Antibody Fv mutants against an Acinetobacter DUF1311 domain-containing protein

A methionine offers its long, nonpolar side chain from a helix of this Acinetobacter DUF1311 domain-containing protein, just past a loop with two glycines. The binder is an antibody Fv that spans both helix and loop. All structures and binding outcomes here are computed, and none has been measured.

The target sequence: MEFEKILISKFGLGLLMIVMSNLSYAELVQKLSQTQYDQRLQQYTVQINETKKVLDDPSAKSDAATQKHAFCTRLKVYQQIADMSQANIKLGGANIMLMAANSFLERQKQSFTDSGMTEQVFCAASKVEH

The starting design: VH: QVQLQESGPGLVKPSETLSLTCTVSGFSVSRNNAHWVRQAPGKGLEWLGVIDLRGNTNYNTPFTSRLTISVDTSKNQFSLKLSSVTAADTAVYYCARQLDLALAHWGQGTLVTVSS VL: EIVLTQSPDFQSVTPKEKVTITCRASQSVSKWLHWYQQKPDQSPKLLIKHASTLVSGIPSRFSGSGSGTDFTLTINSLEAEDAATYYCQQPYYMPYTFGQGTKLEIK

Predicted structure:
């Protein structure tokens, strides 16, 4: 696929965490082949990298609503990586991605707790599937 | 600093449940993955399982029906239960803390002997 | 599950010599291979993580290399204190697996 070749040439190993934003939850818990798992990770990584342009670039200029949306998207994508990886724990790299995603999610949960906030309250304006 | 210490009975009868506790200091069990590894006398290392910081467990295949790994955040402890033990379960049992996807910190180990 | 096969199982070595221990994985584990040292009656100690990253506090005579299925631990100039059993371990596939171990003794 030409799009994947362009991404690999520009981002190198960072593309190993690519994710798909349009997958249903049922597809995320499905048993996958190694190739399918890697492709979905690749698509998730693209989504995470897009949030870096808003959240992690000190030169970025965006309003509070855009920053909130990007942050809540990042939380959702890490949760999707964790769920997919747990469901496919026997695949190569799934344990690694699960532990990385859980580490991020736990740090954010602790940050919310320390501030007296919850993810549900903070991200209520975002489209969050239950 | 960081310490892990295994404790529990050194002698367990066949068919009973082996129960061990890993008491930790220098880090929080709620923010760390912990592993259990055992070593039969004169043998190599055998990975038993892991509990992650969200409480999810993954066990080595031979142990899926007999092994329970748990955490007690109020006591800052990890625990292991291995049911229906036999002489083949005689080993030194280690708990270990994961850092950077590696087992970076280990307890000193505790010998458990399964004997009538 | 992934089988890690170490070679040799045992080696008797002279101080100051270079020692090479290999670990072969039954499938690629990418760079996700760790090395541990276990001295007699002690807990394992992490030496090298991610194939080649030396852990802080480990002597520079230890090094690691490889990726995929073939990995090497090298002790460039053996010291008497390096008499131990060495294990490779992969976290890439669940369940985690260890190699069978390589025992080094001093001649």
């Amino acid at each position: 696929m030409e799009f994947e070749k362009i991404l690999i040439s520009k981002f190198g190993l960072g593309l190993l965490m690519i994710v798909m934003s349009n997958l249903s939850y049922a597809e995320l818990v499905q048993k996958l082949s190694q190739t399918q798992y890697d492709q979905r990770l690749q698509q998730y990584t693209v989504q995470i990298n897009e949030t870096k342009k808003v959240l992690d670039d000190p030169s970025a200029k965006s309003d509070a609503a855009t920053q909130k949306h990007a942050f809540c998207t990042r939380l959702k994508v890490y949760q999707q990586i964790a769920d997919m990886s747990q469901a496919n724990i026997k695949l190569g790299g799934a344990n690694i991605m699960l532990m990385a995603a859980n580490s991020f999610l736990e740090r954010q949960k602790q940050s919310f707790t320390d501030s007296g906030m919850t993810e549900q309250v903070f991200c209520a304006a975002s489209k969050v599937e239950h | 600093q960081v310490q892990l210490q295994e404790s529990g009975p050194g002698l367990v009868k066949p068919s009973e449940t082996l129960s061990l506790t890993c008491t930790v200091s220098g880090f929080s069990v709620s923010r760390n993955n912990a592993h259990w590894v055992r070593q039969a006398p004169g043998k190599g290392l055998e990975w038993l399982g892991v509990i992650d910081l969200r409480g999810n467990t993954n066990y080595n295949t031979p142990f899926t029906s007999r092994l329970t790994i748990s955490v007690d955040t109020s006591k800052n402890q990890f625990s292991l239960k291995l049911s229906s033990v036999t002489a083949a379960d005689t080993a030194v049992y280690y708990c270990a803390r994961q850092l950077d996807l590696a087992l970076a910190h280990w307890g000193q180990g505790t010998l458990v002997t399964v004997s009538s | 599950e992934i089988v890690l096969t170490q070679s040799p199982d045992f080696q008797s070595v002279t101080p100051k010599e270079k020692v090479t221990i290999t670990c072969r994985a039954s499938q690629s584990v990418s760079k996700w291979l760790h090395w541990y040292q276990q001295k007699p009656d002690q807990s394992p100690k992490l030496l090298i993580k991610h194939a080649s990253t030396l852990v802080s506090g480990i002597p520079s005579r230890f090094s690691g290399s490889g990726s995929g299925t073939d990995f090497t631990l090298t002790i460039n100039s053996l010291e008497a204190e390096d008499a131990a059993t060495y294990y490779c371990q992969q976290p890439y596939y669940m369940p985690y697996t260890f190699g069978q171990g390589t025992k080094l003794e001093i001649k």

Numbering is sequential along each chain. H: and L: mark the binder's heavy and light chains, and target residues have no prefix. At the start, H:V50 and H:L101 rest against that methionine, M99. H:D52, H:L53 and H:R54 gather around N102, while the light chain's third binding loop covers the stretch from I89 to I96. Each mutant is made from the running best, which changes only when it is beaten.

What verdict would you give H:R54N + L:Y93N + L:M94Q? Unfavourable; predicted binding drops sharply. In the starting design, H:R54 hydrogen-bonds to Q79 and N102, L:Y93 lies against L91 and G92, and L:M94 meets I89 and N95. The mutant cannot be placed reliably on the target. Polar amides probably replace that packing poorly, though the loss cannot be assigned to any one mutation.

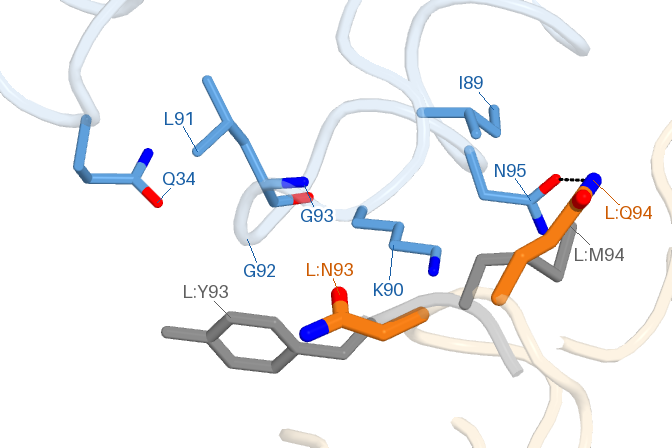
L:Y93N + L:M94Q beside I89, L91, G92 and N95, with old side chains gray, new ones orange and target residues blue. These views use one predicted model apiece and draw its polar contacts as dashes; the text counts only contacts that most of the models share.

Is H:L53F + H:R54T + L:Y92S an improvement over the running best? No, it is predicted to be a large step backward. H:L53 originally touches N102 and E106, and L:Y92 covers G92, G93 and I96. No dependable binding pose emerges for the mutant. Serine removes a broad ring and threonine lacks arginine's reach, but the three effects cannot be separated here.

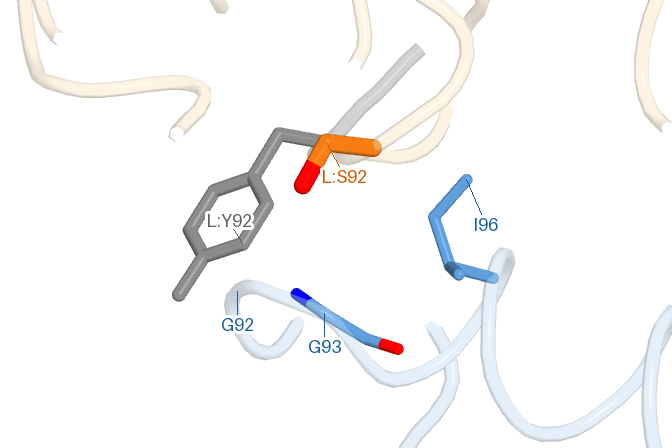
L:Y92S beside G92, G93 and I96.

Is it correct to say that H:R54D outperforms the running best? Incorrect; it is modelled to bind far worse. Arginine reaches both Q79 and N102, whereas the aspartate mutant has no trustworthy pose. A short, negatively charged side chain can neither donate the same hydrogen bonds nor lay much surface against N102, which may explain the loss.

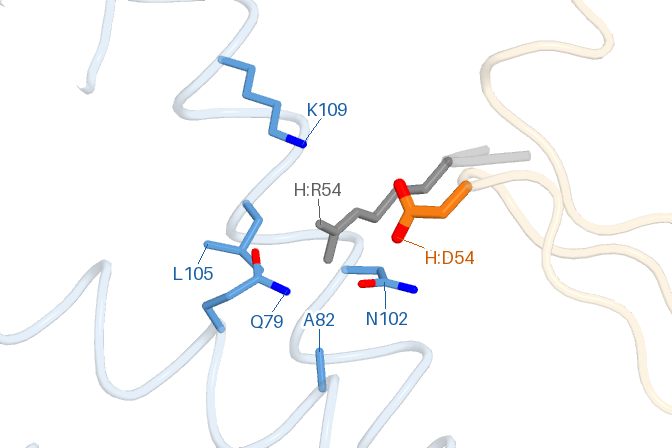
H:R54D beside Q79, N102, L105 and K109.

Is H:R54L expected to increase affinity? No; little change is expected. Leucine gives up the hydrogen bonds to Q79 and N102, but stays against N102 and adds contact with E106. Set beside the aspartate result, this suggests that nonpolar packing can stand in for arginine's polar contacts. The running best keeps arginine.

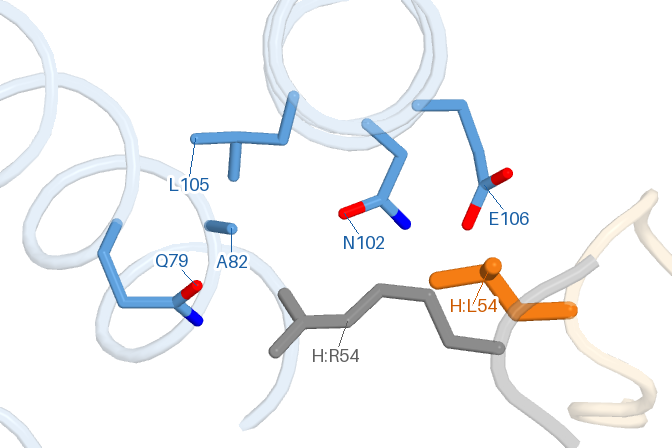
H:R54L beside Q79, N102 and E106.

What is the verdict on L:Y93D? Unfavourable; computed binding falls a long way. The tyrosine covers L91 and G92, and with aspartate the complex can no longer be modelled with confidence. A leucine and a glycine offer no countercharge, so aspartate would probably pay for shedding water while also losing the ring's packing.

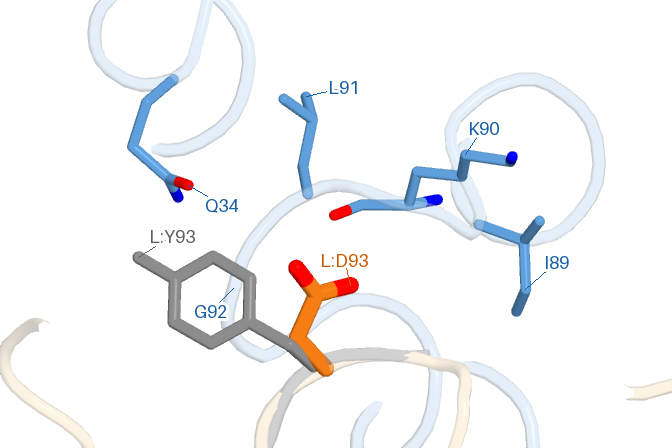
L:Y93D, laid onto the earlier design's pose, beside K90, L91 and G92.

Does H:D52F improve on the running best? Yes, it is a predicted improvement. Aspartate's hydrogen bond to N102 gives way to a ring that nestles against Q86, I89 and L98, a largely nonpolar patch that plausibly suits phenylalanine. Elsewhere, H:R54 gains a salt bridge with D83, H:N56 meets Q86 and L:W32 meets M1. H:D52F is carried forward.

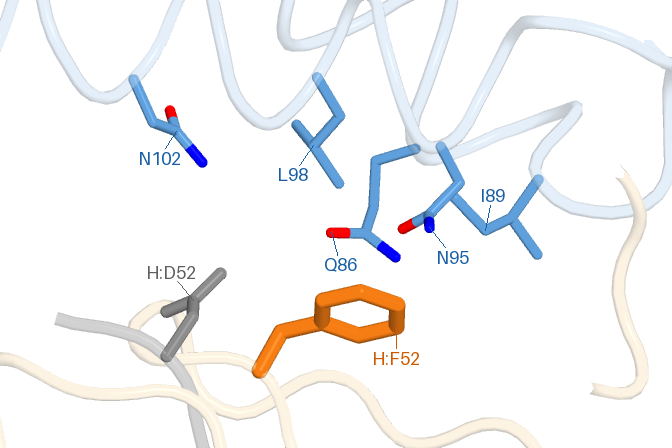
H:D52F beside Q86, I89, L98 and N102.

Is it fair to say that L:Y92L outperforms the running best? No; it is predicted to underperform badly. The tyrosine lies across G92, G93 and I96, with its backbone hydrogen-bonded to that of G93. Leucine could in principle keep that bond, yet the mutant finds no reliable pose. The likely lesson is that a flat ring fits over glycines better than a branched side chain does.

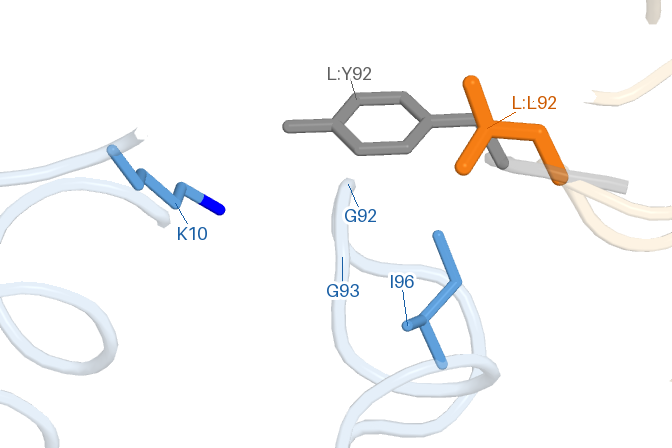
L:Y92L beside G92, G93 and I96.

Is H:R31K + H:L101F + L:W32Y expected to raise affinity? No; a decrease is expected. H:K31 keeps the hydrogen bond to Q110. H:F101 holds I96 and M99 but loses leucine's contact with N95, and L:Y32 retains I96 while letting go of M1 and I6. H:F52 also leaves Q86 and I89, and the salt bridge to D83 breaks. New hydrogen bonds to N102 and Q86, and contact between H:Q98 and M99, apparently do not compensate.

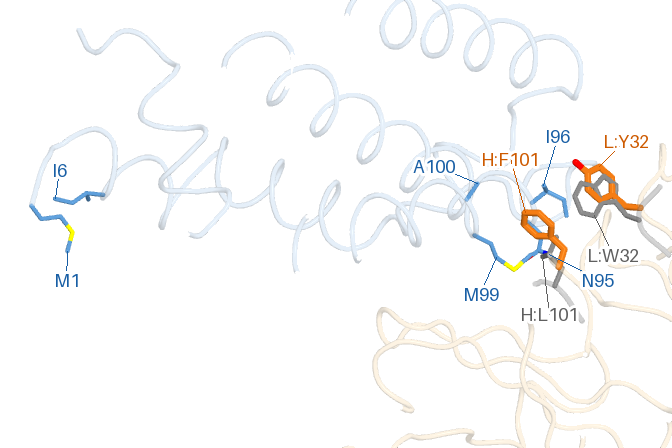
H:L101F + L:W32Y beside M1, I6, N95, I96 and M99.

What verdict would you give H:R31K alone? Neutral; predicted binding is about flat. Arginine hydrogen-bonds to Q110, while lysine here only grazes it. That bond seems to contribute little, which points to the other two mutations as the likelier cause of the previous loss. H:R31 stays.

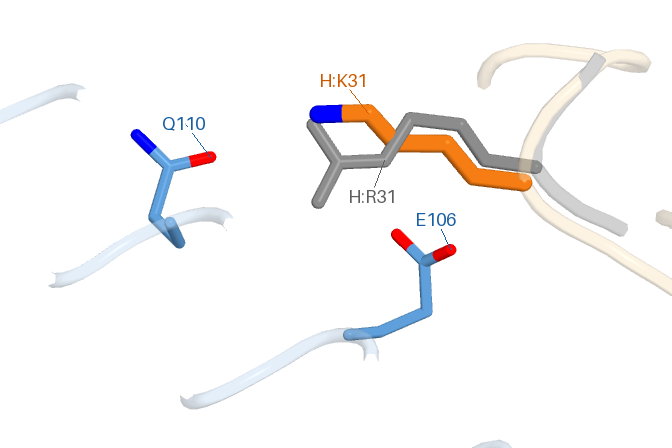
H:R31K beside E106 and Q110.

Is H:L53F an improvement over the running best? Yes, modelled binding improves. In the running best, the leucine only brushes E106, whereas phenylalanine settles against both N102 and E106. Even polar side chains have carbon stems that a ring can cover, and the larger residue probably closes a gap here. H:L53F joins H:D52F in the running best.

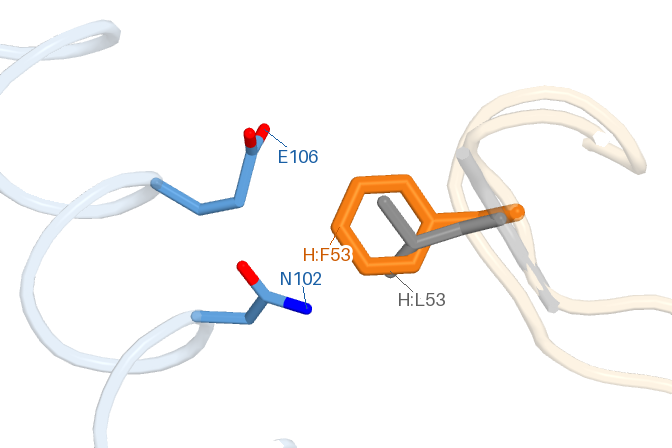
H:L53F beside N102 and E106.

Is it correct to say that H:L101F outperforms the running best? Incorrect; its predicted binding is much weaker. The ring keeps I96 and M99 but loses N95. H:F52 and H:Q98 gain contact with M99, yet H:F52 parts from Q86 and I89, and L:Y92 from I96. The extra bulk appears to shift the interface at the expense of packing elsewhere.

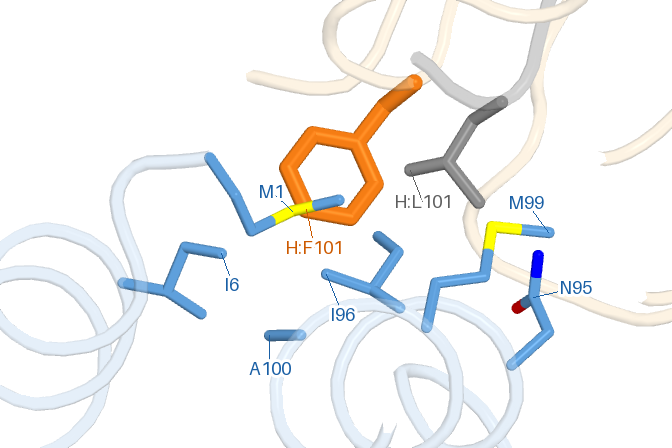
H:L101F beside N95, I96, M99 and A100.

Should H:F53L + H:L101F + L:W32Y be expected to increase affinity? No; a large decrease is expected. H:L53 keeps E106 but loses N102, H:F101 loses N95, and L:Y32 loses M1. Once again H:F52 trades Q86 and I89 for M99, and L:Y92 leaves I96. The smaller residues at H:53 and L:32 do not seem to relieve the shift seen with H:L101F alone.

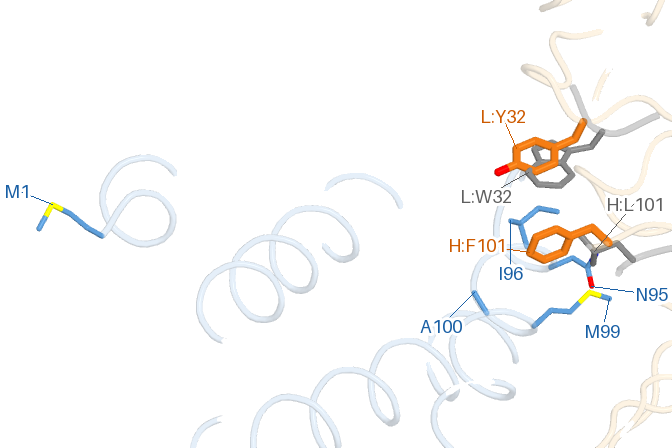
H:L101F + L:W32Y beside M1, N95, I96 and M99.

How would you judge H:Q98T? Unfavourable; computed binding goes down steeply. Glutamine makes only faint contact with M99, and the shorter threonine has no consistent contact with the target. That small difference hardly explains so large a drop. The effect may be indirect, since H:L101 loses N95, H:F52 loses Q86 and L:M94 loses K90.

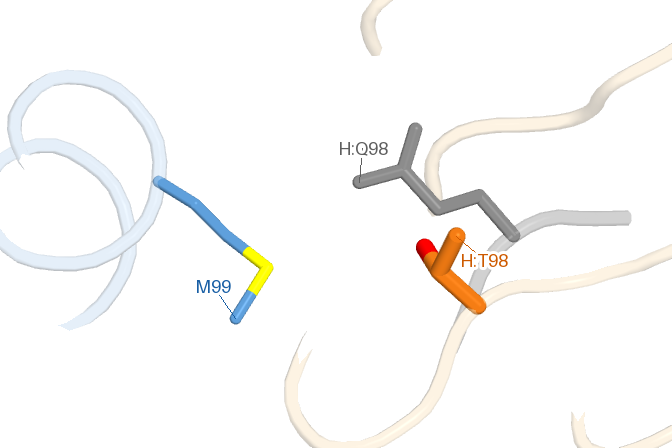
H:Q98T beside M99.

Does H:F52N + H:D100S + L:W32Y improve on the running best? No, the prediction is a long step backward. Where H:F52 sits against Q86, I89 and L98, asparagine merely skims Q86 and L98. H:S100 loses aspartate's glancing contact with M99, and L:Y32 keeps I96 but not M1. Removing the ring at H:52 is a plausible cause, though this mutant does not isolate it.

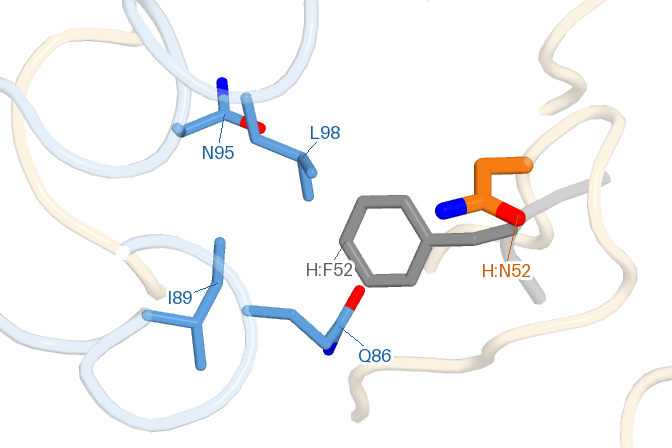
H:F52N beside Q86, I89 and L98.

Is it correct to say that H:F53L + H:Q98T + H:L101F outperforms the running best? Correct; it is predicted to bind far better, and becomes the running best. H:T98 now presses against M99, H:F101 exchanges N95 for A100 while holding I96 and M99, and H:L53 keeps N102 and E106. H:N33 and H:F52 also close in on M99, although contacts with Q86, I89 and I96 are lost elsewhere. H:Q98T and H:L101F each do great harm alone, so the gain belongs to the combination. Perhaps the smaller threonine makes room for the ring; the share of H:F53L is unknown.

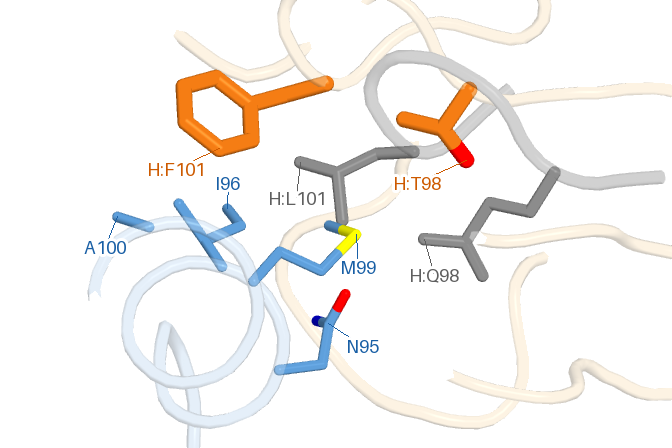
H:Q98T + H:L101F beside N95, I96, M99 and A100.

The best design overall is the start plus H:D52F + H:Q98T + H:L101F, with H:53 back to leucine. Its interface is modelled with confidence, and its predicted binding is far better than the start's.

Its sequence: VH: QVQLQESGPGLVKPSETLSLTCTVSGFSVSRNNAHWVRQAPGKGLEWLGVIFLRGNTNYNTPFTSRLTISVDTSKNQFSLKLSSVTAADTAVYYCARTLDFALAHWGQGTLVTVSS VL: EIVLTQSPDFQSVTPKEKVTITCRASQSVSKWLHWYQQKPDQSPKLLIKHASTLVSGIPSRFSGSGSGTDFTLTINSLEAEDAATYYCQQPYYMPYTFGQGTKLEIK

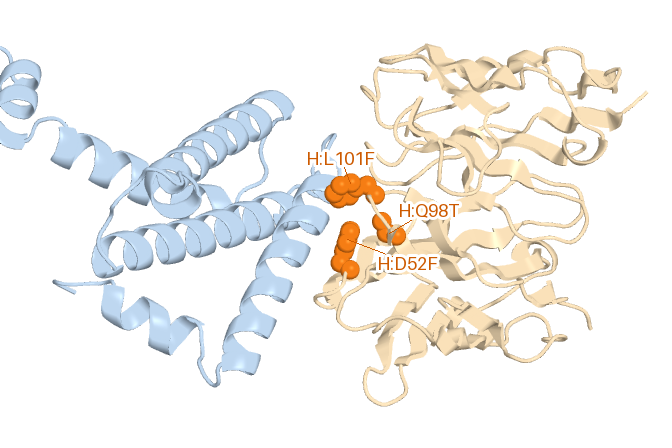
The whole final complex, with the target pale blue, the binder pale orange and the side chains that differ from the start as orange spheres.

What does this target want from a binder? The predictions favour close, mostly nonpolar packing around M99. That means phenylalanine at H:52 against I89, N95, L98 and M99, and phenylalanine at H:101 over I96, M99 and A100, provided it comes with H:T98 and H:L53. Along the target's loop, they favour keeping the tyrosine rings at L:92 and L:93, next to the hydrogen bonds that L:Y96 and the backbone of L:P91 make to N95. Near N102, H:53 takes leucine or phenylalanine depending on the other mutations, and H:54 does about equally well with arginine or leucine.

The predictions argue against aspartate at H:54 or L:93, against losing the ring at L:92, and against making H:Q98T or H:L101F alone. L:W32 is best kept, although tyrosine there is only tried alongside other mutations. Around M99, neighbouring positions are best judged together, because a mutation that lowers predicted binding alone can be part of a large gain in combination.